# Editing a nanobody against a MerR family regulator

An arginine, the last of three set close together on one helix, stands out in this largely helical binding site. The target is a MerR family transcriptional regulator from Pseudomonadota, or possibly one domain of it, and the binder is a nanobody. All structures and outcomes here are computed predictions, and none comes from an assay.

Target sequence: MTTHIAEGVWLNTSDICSFDHLVEVSGLTRDDLSDLIEAGIIEPSNQDPGNYFFYTHCIVIARTARRLRDDFELDSHGLALTLKLLDRIDRLETELADAQARLGMSRHAGR

Starting nanobody: EVQLLESGGGLVQPGGSLRLSCAASGRTPSINNMAWFRQAPGKERELVSEILGDLSPDYADSVKGRFTISRDNSKNTLYLQMNSLKPEDTAVYYCNAMKVTSKDGSEYWGQGTLVTVSS

Computed backbone of the complex, before any changes:
Amino acid sequence: MTTHIAEGVWLNTSDICSFDHLVEVSGLTRDDLSDLIEAGIIEPSNQDPGNYFFYTHCIVIARTARRLRDDFELDSHGLALTLKLLDRIDRLETELADAQARLGMSRHAGR
Amino acid sequence: EVQLLESGGGLVQPGGSLRLSCAASGRTPSINNMAWFRQAPGKERELVSEILGDLSPDYADSVKGRFTISRDNSKNTLYLQMNSLKPEDTAVYYCNAMKVTSKDGSEYWGQGTLVTVSS
């Protein structure tokens, strides 16, 4: 079962999708998607550039990219920067939450 | 590990309303991406509505103007307000959550809640 952008299946029982499927479900052009791959924003699961596959979390990244480009009229450089900043924020928030949990466990363990 | 539990489904007449809830437990750093999907008998699971990060909510064309997605971060709960229900909305509704970075993601699904719209 394959995920689609509009009325169809969002995710399937497989954890990977093809380049063509990612284009279809995200609403990006093939050039847009290629630019995001070259910028390191979307990473293929394999090393064969003629036949890239992607983990399904890339669908969310690609749909976010399309929304940002369209809603804010970003060019490719602005889009890439914005996505890198959002990724960094998400990573930092995760690290902060993990650090806070470790501090709470350390204080409680001292009791 | 995140666990998602949907509730609020049931039987309703056409034109009626239901509010679905999806409570997240057992975690966690913030989950930035949440969605409702639905699957009618014999059909593929389809996206109904989603919240991607801090972007405004988005909706499938078939539900725009009738459904409203919202999130209460203090309760770790996602909602779907469904108004003006039609028989075509009959499906099992699934909550989906995804924590995504450029390198990886964690995806979570609930077990679903049944909505039946019938005369």

Residues are numbered sequentially along each chain, without an antibody scheme, and belong to the nanobody unless marked as the target's. CDR1, CDR2 and CDR3 are its binding loops. Each mutant is compared with the parent sequence, the best design so far, and its edits are carried forward only if it is predicted to bind better.

## Gly30 and Ser104

This mutant has glycine in place of Ser30 (CDR1), which grazes target Glu93, and serine in place of Asp104 (CDR3), which grazes target His57. Does the pair cost us anything in binding?

No, it gains predicted binding and becomes the parent sequence. Gly30 has no steady contact, and Ser104 stays near target His57. Leu55 reaches target Leu68 and Ser102 gains a backbone hydrogen bond to target His57, while Phe37 and Leu47 leave target Trp10. The loops may settle better, though neither edit can be credited alone.

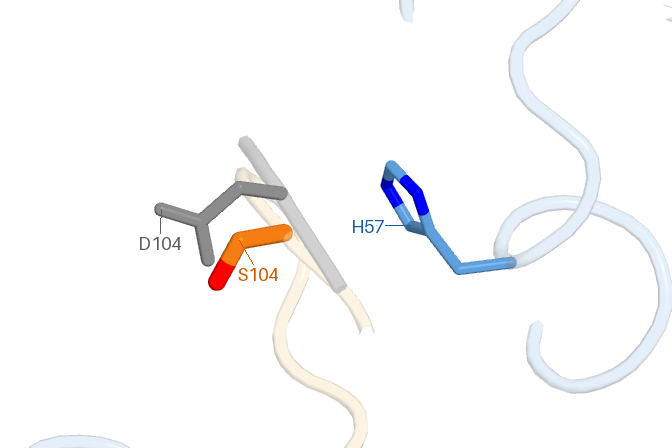
Serine in place of Asp104 near target His57, with the old side chain gray, the new one orange and target residues blue. In every panel, a dashed line is a polar contact in that particular model; the text follows the consensus of the predictions, so the two can differ.

## Asn100 and Leu107

CDR3 takes asparagine in place of Val100, which nestles against target His57, Val60 and Ile61, and leucine in place of Glu107, which touches target Leu11. Should these edits be avoided?

Yes, predicted binding drops. The nanobody shifts, Asn100 meets target Leu86, Leu107 meets target His57, and Asn32 loses its hydrogen bond to target Asp90. A polar amide probably suits valine's largely hydrophobic patch poorly.

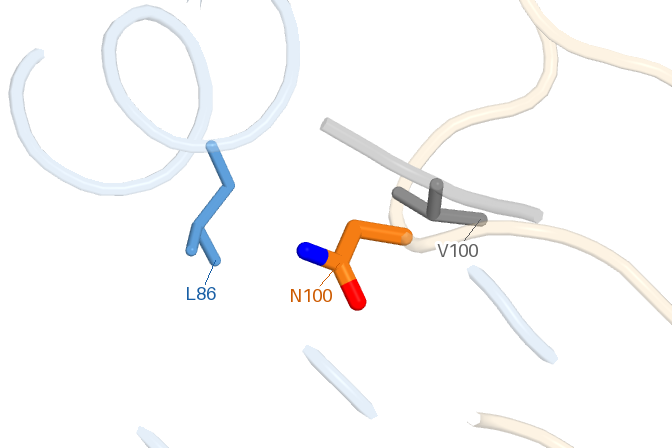
Asparagine in place of Val100 by target Leu86, with the old binder laid onto the new pose.

## Trp100 and Thr104

Here tryptophan in place of Val100, at that same patch, accompanies threonine in place of Ser104, which brushes target His57. Is this mutant predicted to be the better binder?

No, it is predicted worse. Trp100 spreads across target Ile61, Thr64, Leu83, Leu86, Asp87 and Asp90, while Thr104 holds nothing steadily. The pose moves, breaking hydrogen bonds from Asn32 to target Asp90 and Ser102 to target Asp87. The large ring seems to gain its contacts at its neighbors' expense.

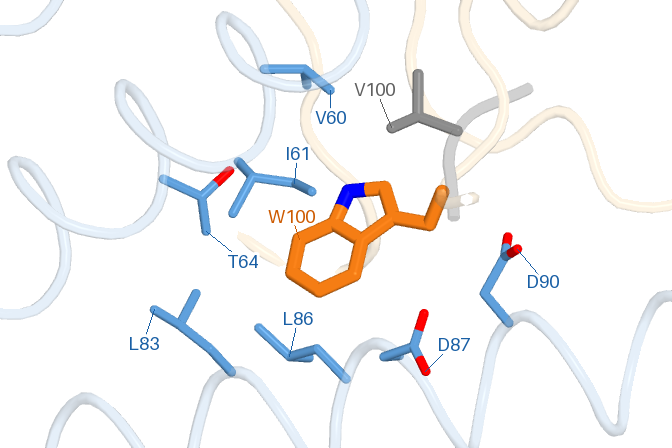
Tryptophan in place of Val100 among target Val60, Ile61, Thr64, Leu83, Leu86, Asp87 and Asp90.

## Glu29 and Arg58

The edits are glutamate in place of Pro29 (CDR1), which skims target Ala97, and arginine in place of Asp58 (CDR2), which forms a salt bridge with target Arg66. Briefly, what happens to binding?

The pair is predicted to impair it. Glu29 finds no steady partner. Arg58 bridges to target Asp70 but lies against target Arg66 and Arg67, and the nanobody shifts. Repulsion between like charges plausibly outweighs the new bridge.

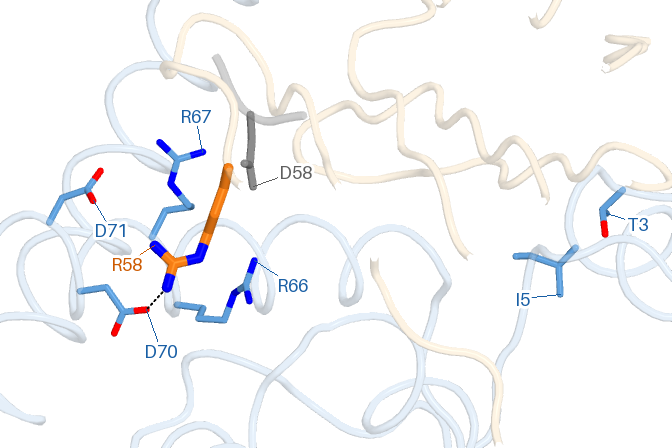
Arginine in place of Asp58 near target Arg66, Arg67 and Asp70.

## His57 and Val107

This mutant carries histidine in place of Pro57 (CDR2), in light contact with target Arg67, and valine in place of Glu107, which rests on target Leu11. Is the pair tolerated without loss of affinity?

No, predicted affinity falls sharply. With no reliable pose, contacts cannot explain why. Losing proline's rigidity might unsettle CDR2.

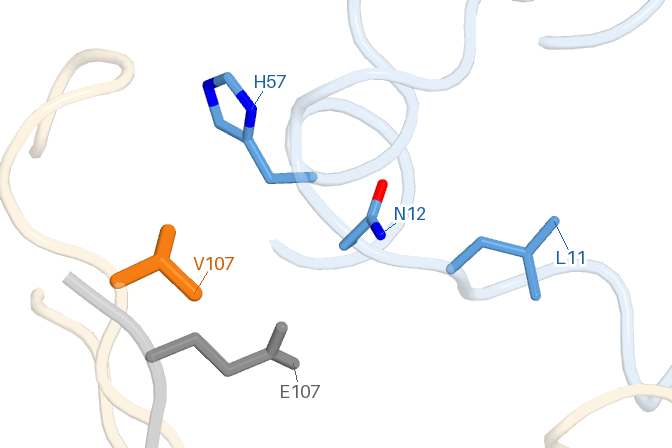
Valine in place of Glu107, with target Leu11, Asn12 and His57.

## Ser52 and Gln104

Serine in place of Leu52 (CDR2), which leans on target Arg63, comes with glutamine in place of Ser104, at the edge of target His57. Does this cost any binding?

Yes, predicted binding is lost. Gln104 still grazes the histidine, but Ser52 makes no lasting contact. The pose changes, and Glu50 loses its salt bridge to target Arg63, although Asn33 and Phe37 now reach that residue. Leucine may hold the arginine's long side chain in position, which serine is too short to do.

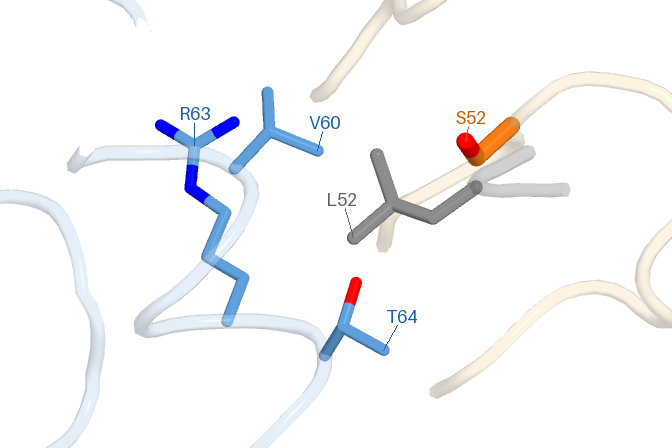
Serine in place of Leu52 near target Val60, Arg63 and Thr64.

## Thr27 and Phe55

This mutant has threonine in place of Arg27 (CDR1), the salt-bridge partner of target Asp98, and phenylalanine in place of Leu55 (CDR2), which lies against target Thr64, Arg67 and Leu68. Should the combination be avoided?

Yes, predicted binding drops steeply. Thr27 loses the bridge, Phe55 trades target Thr64 for Asp71, and in the shifted pose Asn32 releases target Asp90. The missing charge, the bulkier ring or both could be responsible.

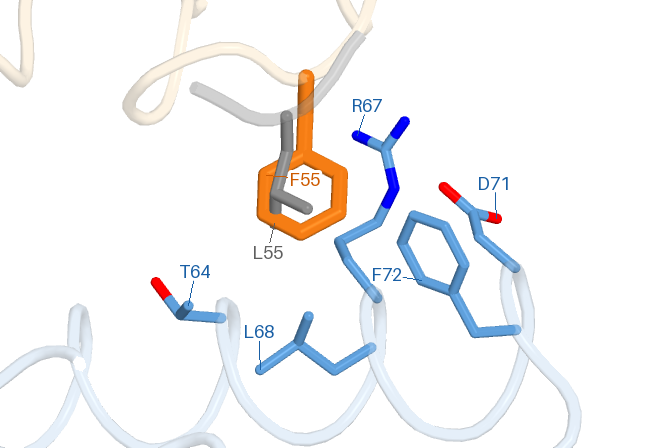
Phenylalanine in place of Leu55 beside target Thr64, Arg67, Leu68 and Asp71.

## Arg33 and Thr56

The edits are arginine in place of Asn33 (CDR1), which touches target Val60, and threonine in place of Ser56 (CDR2), which hydrogen-bonds to target Arg67 through backbone and side chain. Is this mutant predicted to be the better binder?

Yes, it is predicted better and becomes the parent sequence. Both positions keep their contacts, with threonine preserving the hydroxyl. Met98 gains target His57, while Leu55 loses target Thr64, Ser102 its bond to target His57, and Glu107 target Leu11. These exchanges do not clearly explain the gain, or show which edit supplies it.

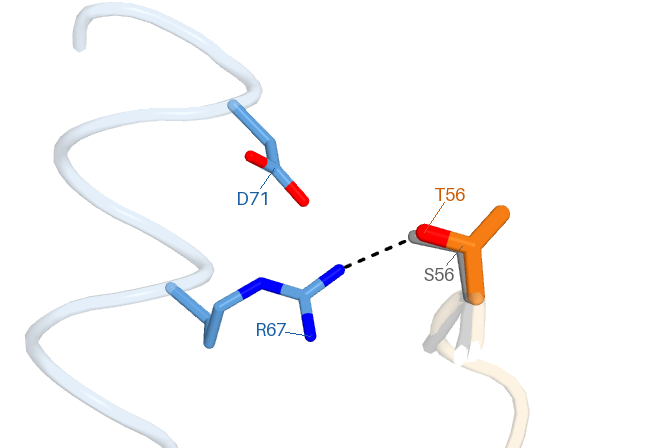
Threonine in place of Ser56 by target Arg67 and Asp71.

## Phe53 and Gly104

Phenylalanine in place of Gly53 (CDR2), which has no steady target contact, joins glycine in place of Ser104, which skims target His57. In brief, how does binding respond?

It is severely impaired in the prediction, and no dependable pose emerges. Position 53 may lack room for a ring, or need glycine's backbone freedom.

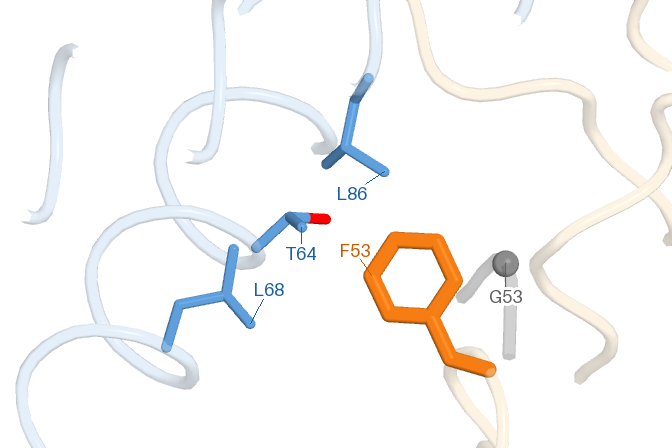
Phenylalanine in place of Gly53, with target Thr64, Leu68 and Leu86.

## Lys52 and Tyr105

Here lysine in place of Leu52, which sits against target Arg63, comes with tyrosine in place of Gly105 (CDR3), which brushes target His57. Are they tolerated without loss of affinity?

No, much of the predicted affinity goes, and the pose becomes uncertain. Lysine would bring positive charge up to an arginine, though tyrosine's bulk may also matter.

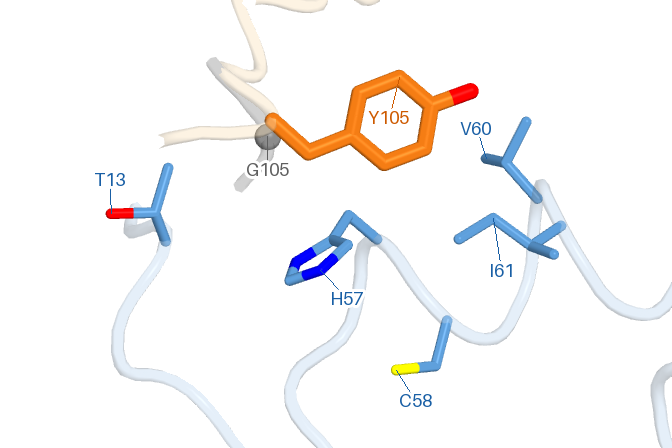
Tyrosine in place of Gly105 near target Thr13 and His57, with the mutant laid onto the parent's pose.

## His30 and Leu58

This mutant has histidine in place of Gly30, which grazes target Thr94, and leucine in place of Asp58, which pairs with target Arg66. Is there a cost in binding?

Yes, a large predicted one, with no trustworthy pose. Leucine cannot form the salt bridge, so, like arginine earlier, it probably deprives this basic patch of a useful negative charge.

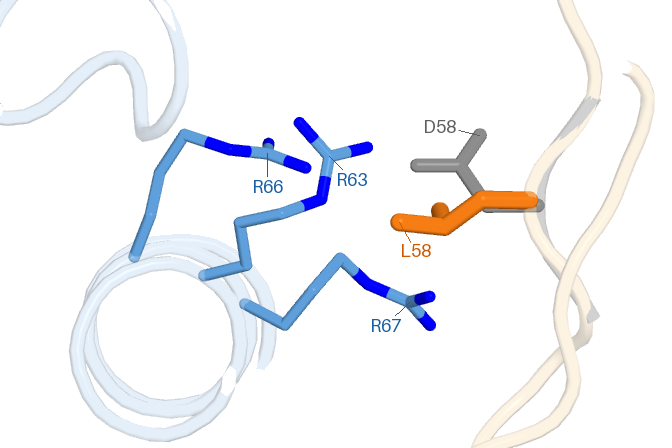
Leucine in place of Asp58 near target Arg63, Arg66 and Arg67, with the mutant laid onto the parent's pose.

## Tyr50 and Thr106

The edits are tyrosine in place of Glu50 (CDR2), which bridges to target Arg63, and threonine in place of Ser106 (CDR3), which has no stable contact. Are they best avoided?

Yes, predicted binding plunges, and the nanobody cannot be placed with confidence. Exchanging arginine's acidic partner for a neutral ring is the likelier cause.

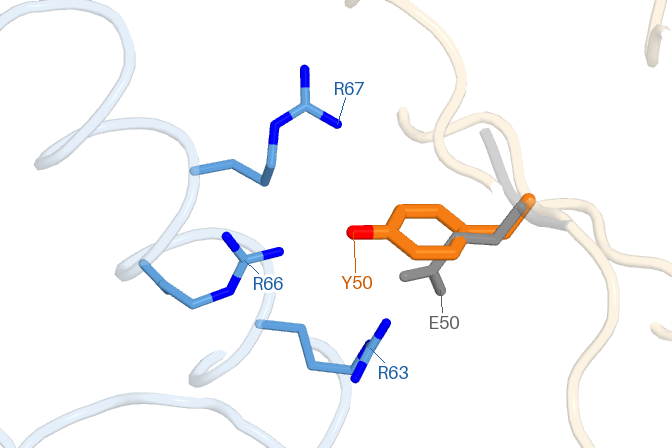
Tyrosine in place of Glu50 near target Arg63, Arg66 and Arg67, with the mutant laid onto the parent's pose.

## Arg55 and Ile56

CDR2 takes arginine in place of Leu55, which rests against target Arg67, and isoleucine in place of Thr56, which hydrogen-bonds to it. Is this mutant predicted to bind better?

No, far worse. Arg55 has no steady contact, and Ile56 touches target Arg67 without hydrogen bonding. Asp58 gains a bridge to that arginine, but this apparently cannot offset the lost hydroxyl and added positive charge.

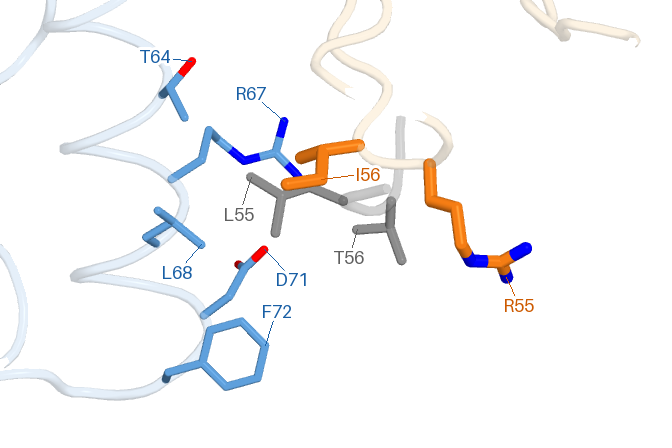
Arginine in place of Leu55 and isoleucine in place of Thr56, around target Arg67 and Leu68.

## Leu58 and Thr100

Leucine in place of Asp58, the partner of target Arg66, is combined with threonine in place of Val100, which fits against target His57, Val60 and Ile61. In short, what of binding?

It is predicted to suffer badly, leaving no convincing pose. Both Leu58 mutants behave this way, which points toward the lost acid and leaves threonine's own effect unknown.

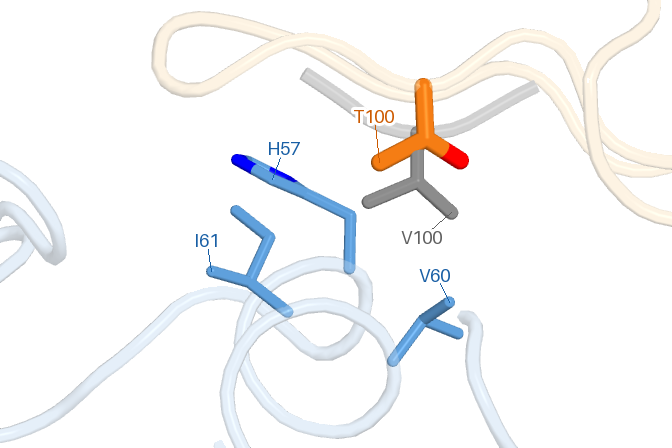
Threonine in place of Val100, with target His57, Val60 and Ile61.

## Tyr32 and Arg105

This mutant carries tyrosine in place of Asn32 (CDR1), which hydrogen-bonds to target Asp90, and arginine in place of Gly105, which skirts target His57. Is the pair tolerated without loss of affinity?

No, predicted affinity falls a long way, and the pose is unresolved. Either larger side chain could crowd the interface, and tyrosine may be unable to reproduce asparagine's bond.

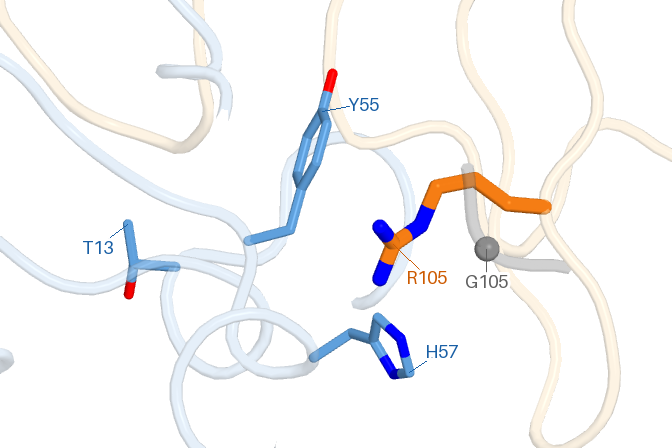
Arginine in place of Gly105, with target Thr13, Tyr55 and His57.

## Gly100 and Arg104

Glycine in place of Val100, at the patch around target Val60, accompanies arginine in place of Ser104, which lightly touches target His57. Do we give up any binding?

Yes, predicted binding declines. Gly100 only brushes target Asp90, and Arg104 remains peripheral. Removing the side chain presumably leaves the hydrophobic patch unfilled.

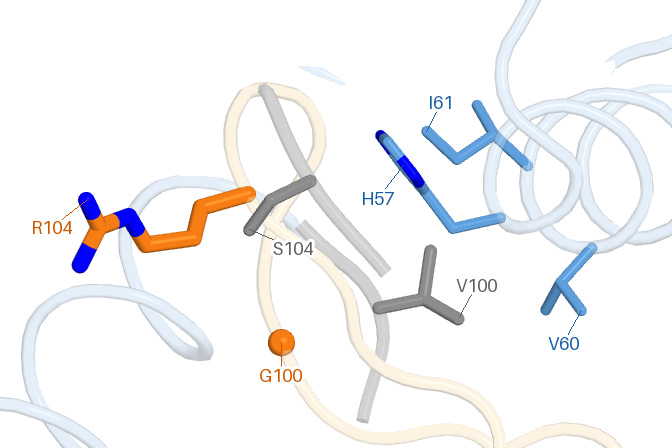
Glycine in place of Val100 and arginine in place of Ser104, near target His57, Val60 and Ile61.

## Leu56 and Leu105

The edits are leucine in place of Thr56, which hydrogen-bonds to target Arg67, and leucine in place of Gly105, which grazes target His57. Should they be avoided?

Yes, predicted binding drops heavily, with no reliable pose. Like isoleucine, Leu56 lacks a hydroxyl, a plausible cause, although Leu105 may contribute.

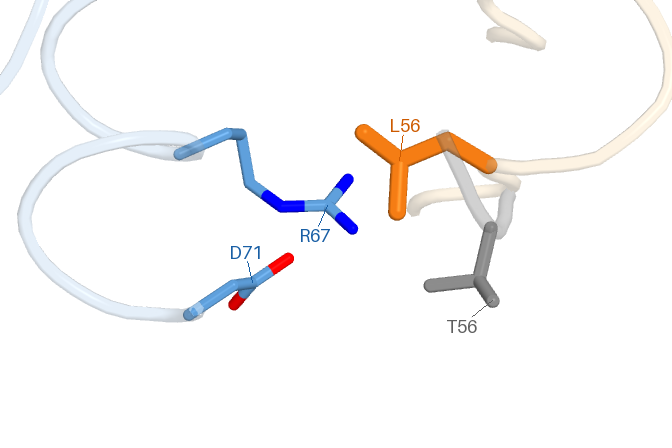
Leucine in place of Thr56 near target Arg67 and Asp71, with the mutant laid onto the parent's pose.

## Tyr105 and Thr106

CDR3 takes tyrosine in place of Gly105, at the edge of target His57, and threonine in place of Ser106, which has no steady partner. Is this mutant predicted to be the better binder?

No, it is predicted worse. Tyr105 settles against target His57 and Thr106 stays free. Asp58 gains a bridge to target Arg63, but Arg27 loses its bridge to target Asp98. This decline is milder than when these edits accompany Lys52 or Tyr50, suggesting that those CDR2 edits do much of the earlier damage.

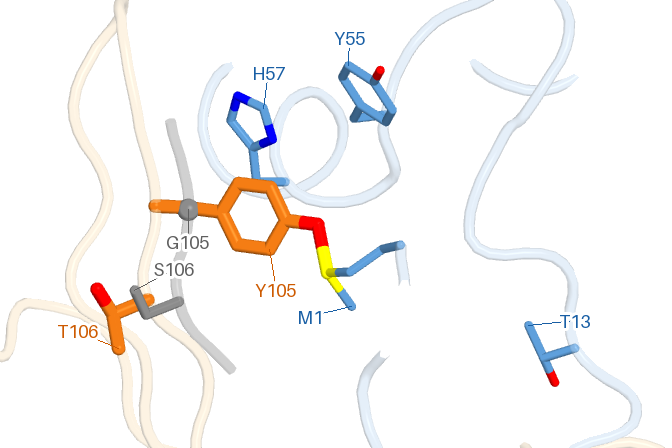
Tyrosine in place of Gly105 and threonine in place of Ser106, near target Thr13, Tyr55 and His57.

## Leu56 and Ser101

Leucine in place of Thr56, hydrogen-bonded to target Arg67, joins serine in place of Thr101 (CDR3), which lies against target Arg91. Briefly, what is the effect on binding?

The pair is predicted to impair it greatly. Leu56 touches target Arg67 and Leu68 without threonine's hydrogen bonds, and Ser101 makes a backbone bond to target His57. Pro57 gains a backbone bond to target Arg67, but Leu55 loses that arginine and Ser102 its backbone bond to target Asp87. Again, hydrophobic contact seems a poor substitute for the hydroxyl.

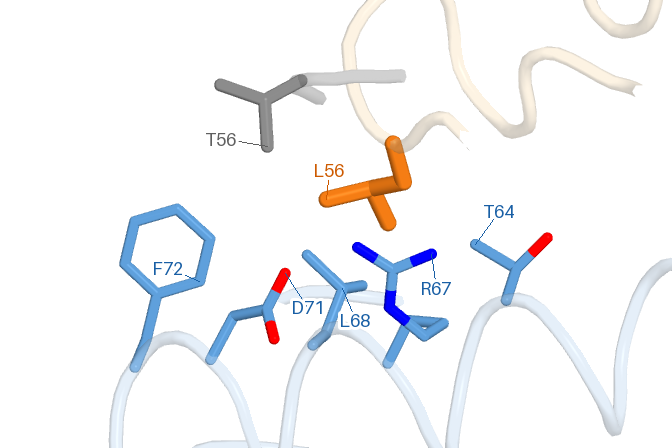
Leucine in place of Thr56 beside target Arg67 and Leu68.

## What this target wants from a binder

The best design carries Gly30, Arg33, Thr56 and Ser104. It is predicted to bind far better than the starting nanobody, with moderate confidence in the modelled interface.

Final sequence: EVQLLESGGGLVQPGGSLRLSCAASGRTPGINRMAWFRQAPGKERELVSEILGDLTPDYADSVKGRFTISRDNSKNTLYLQMNSLKPEDTAVYYCNAMKVTSKSGSEYWGQGTLVTVSS

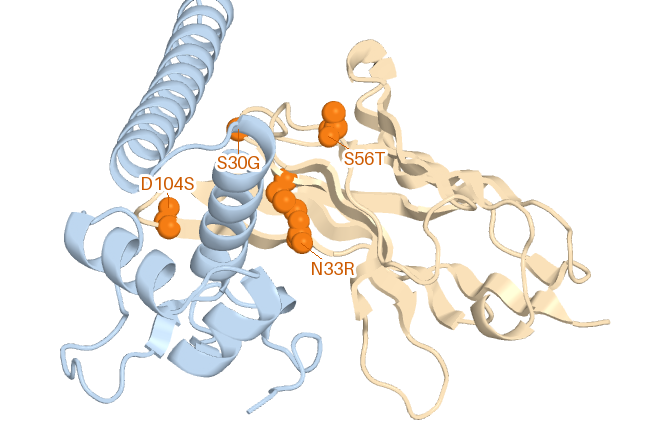
The final complex, with the target pale blue, the nanobody pale orange and side chains that differ from the start as orange spheres.

Because edits come in pairs, preferences at single positions are inferences. At target Arg63, Arg66 and Arg67, the predictions favor acids at binder positions 50 and 58, leucines at 52 and 55, and a small hydroxyl side chain at 56. They favor a compact hydrophobic residue at 100, where valine joins Met98 against the patch around target His57 and Val60. Along the target's later helix, they favor keeping the polar links of Ser102 to target Asp87, Asn32 to target Asp90 and Arg27 to target Asp98.

The predictions disfavor positive charge at 52, 55 or 58, hydrophobic replacements at 56 or 58, and a polar, bulky or absent side chain at 100. Mutants that enlarge Gly53 or Gly105 also fare worse. Here, preserving the charge pairs and hydrogen bonds appears to matter more than adding contact.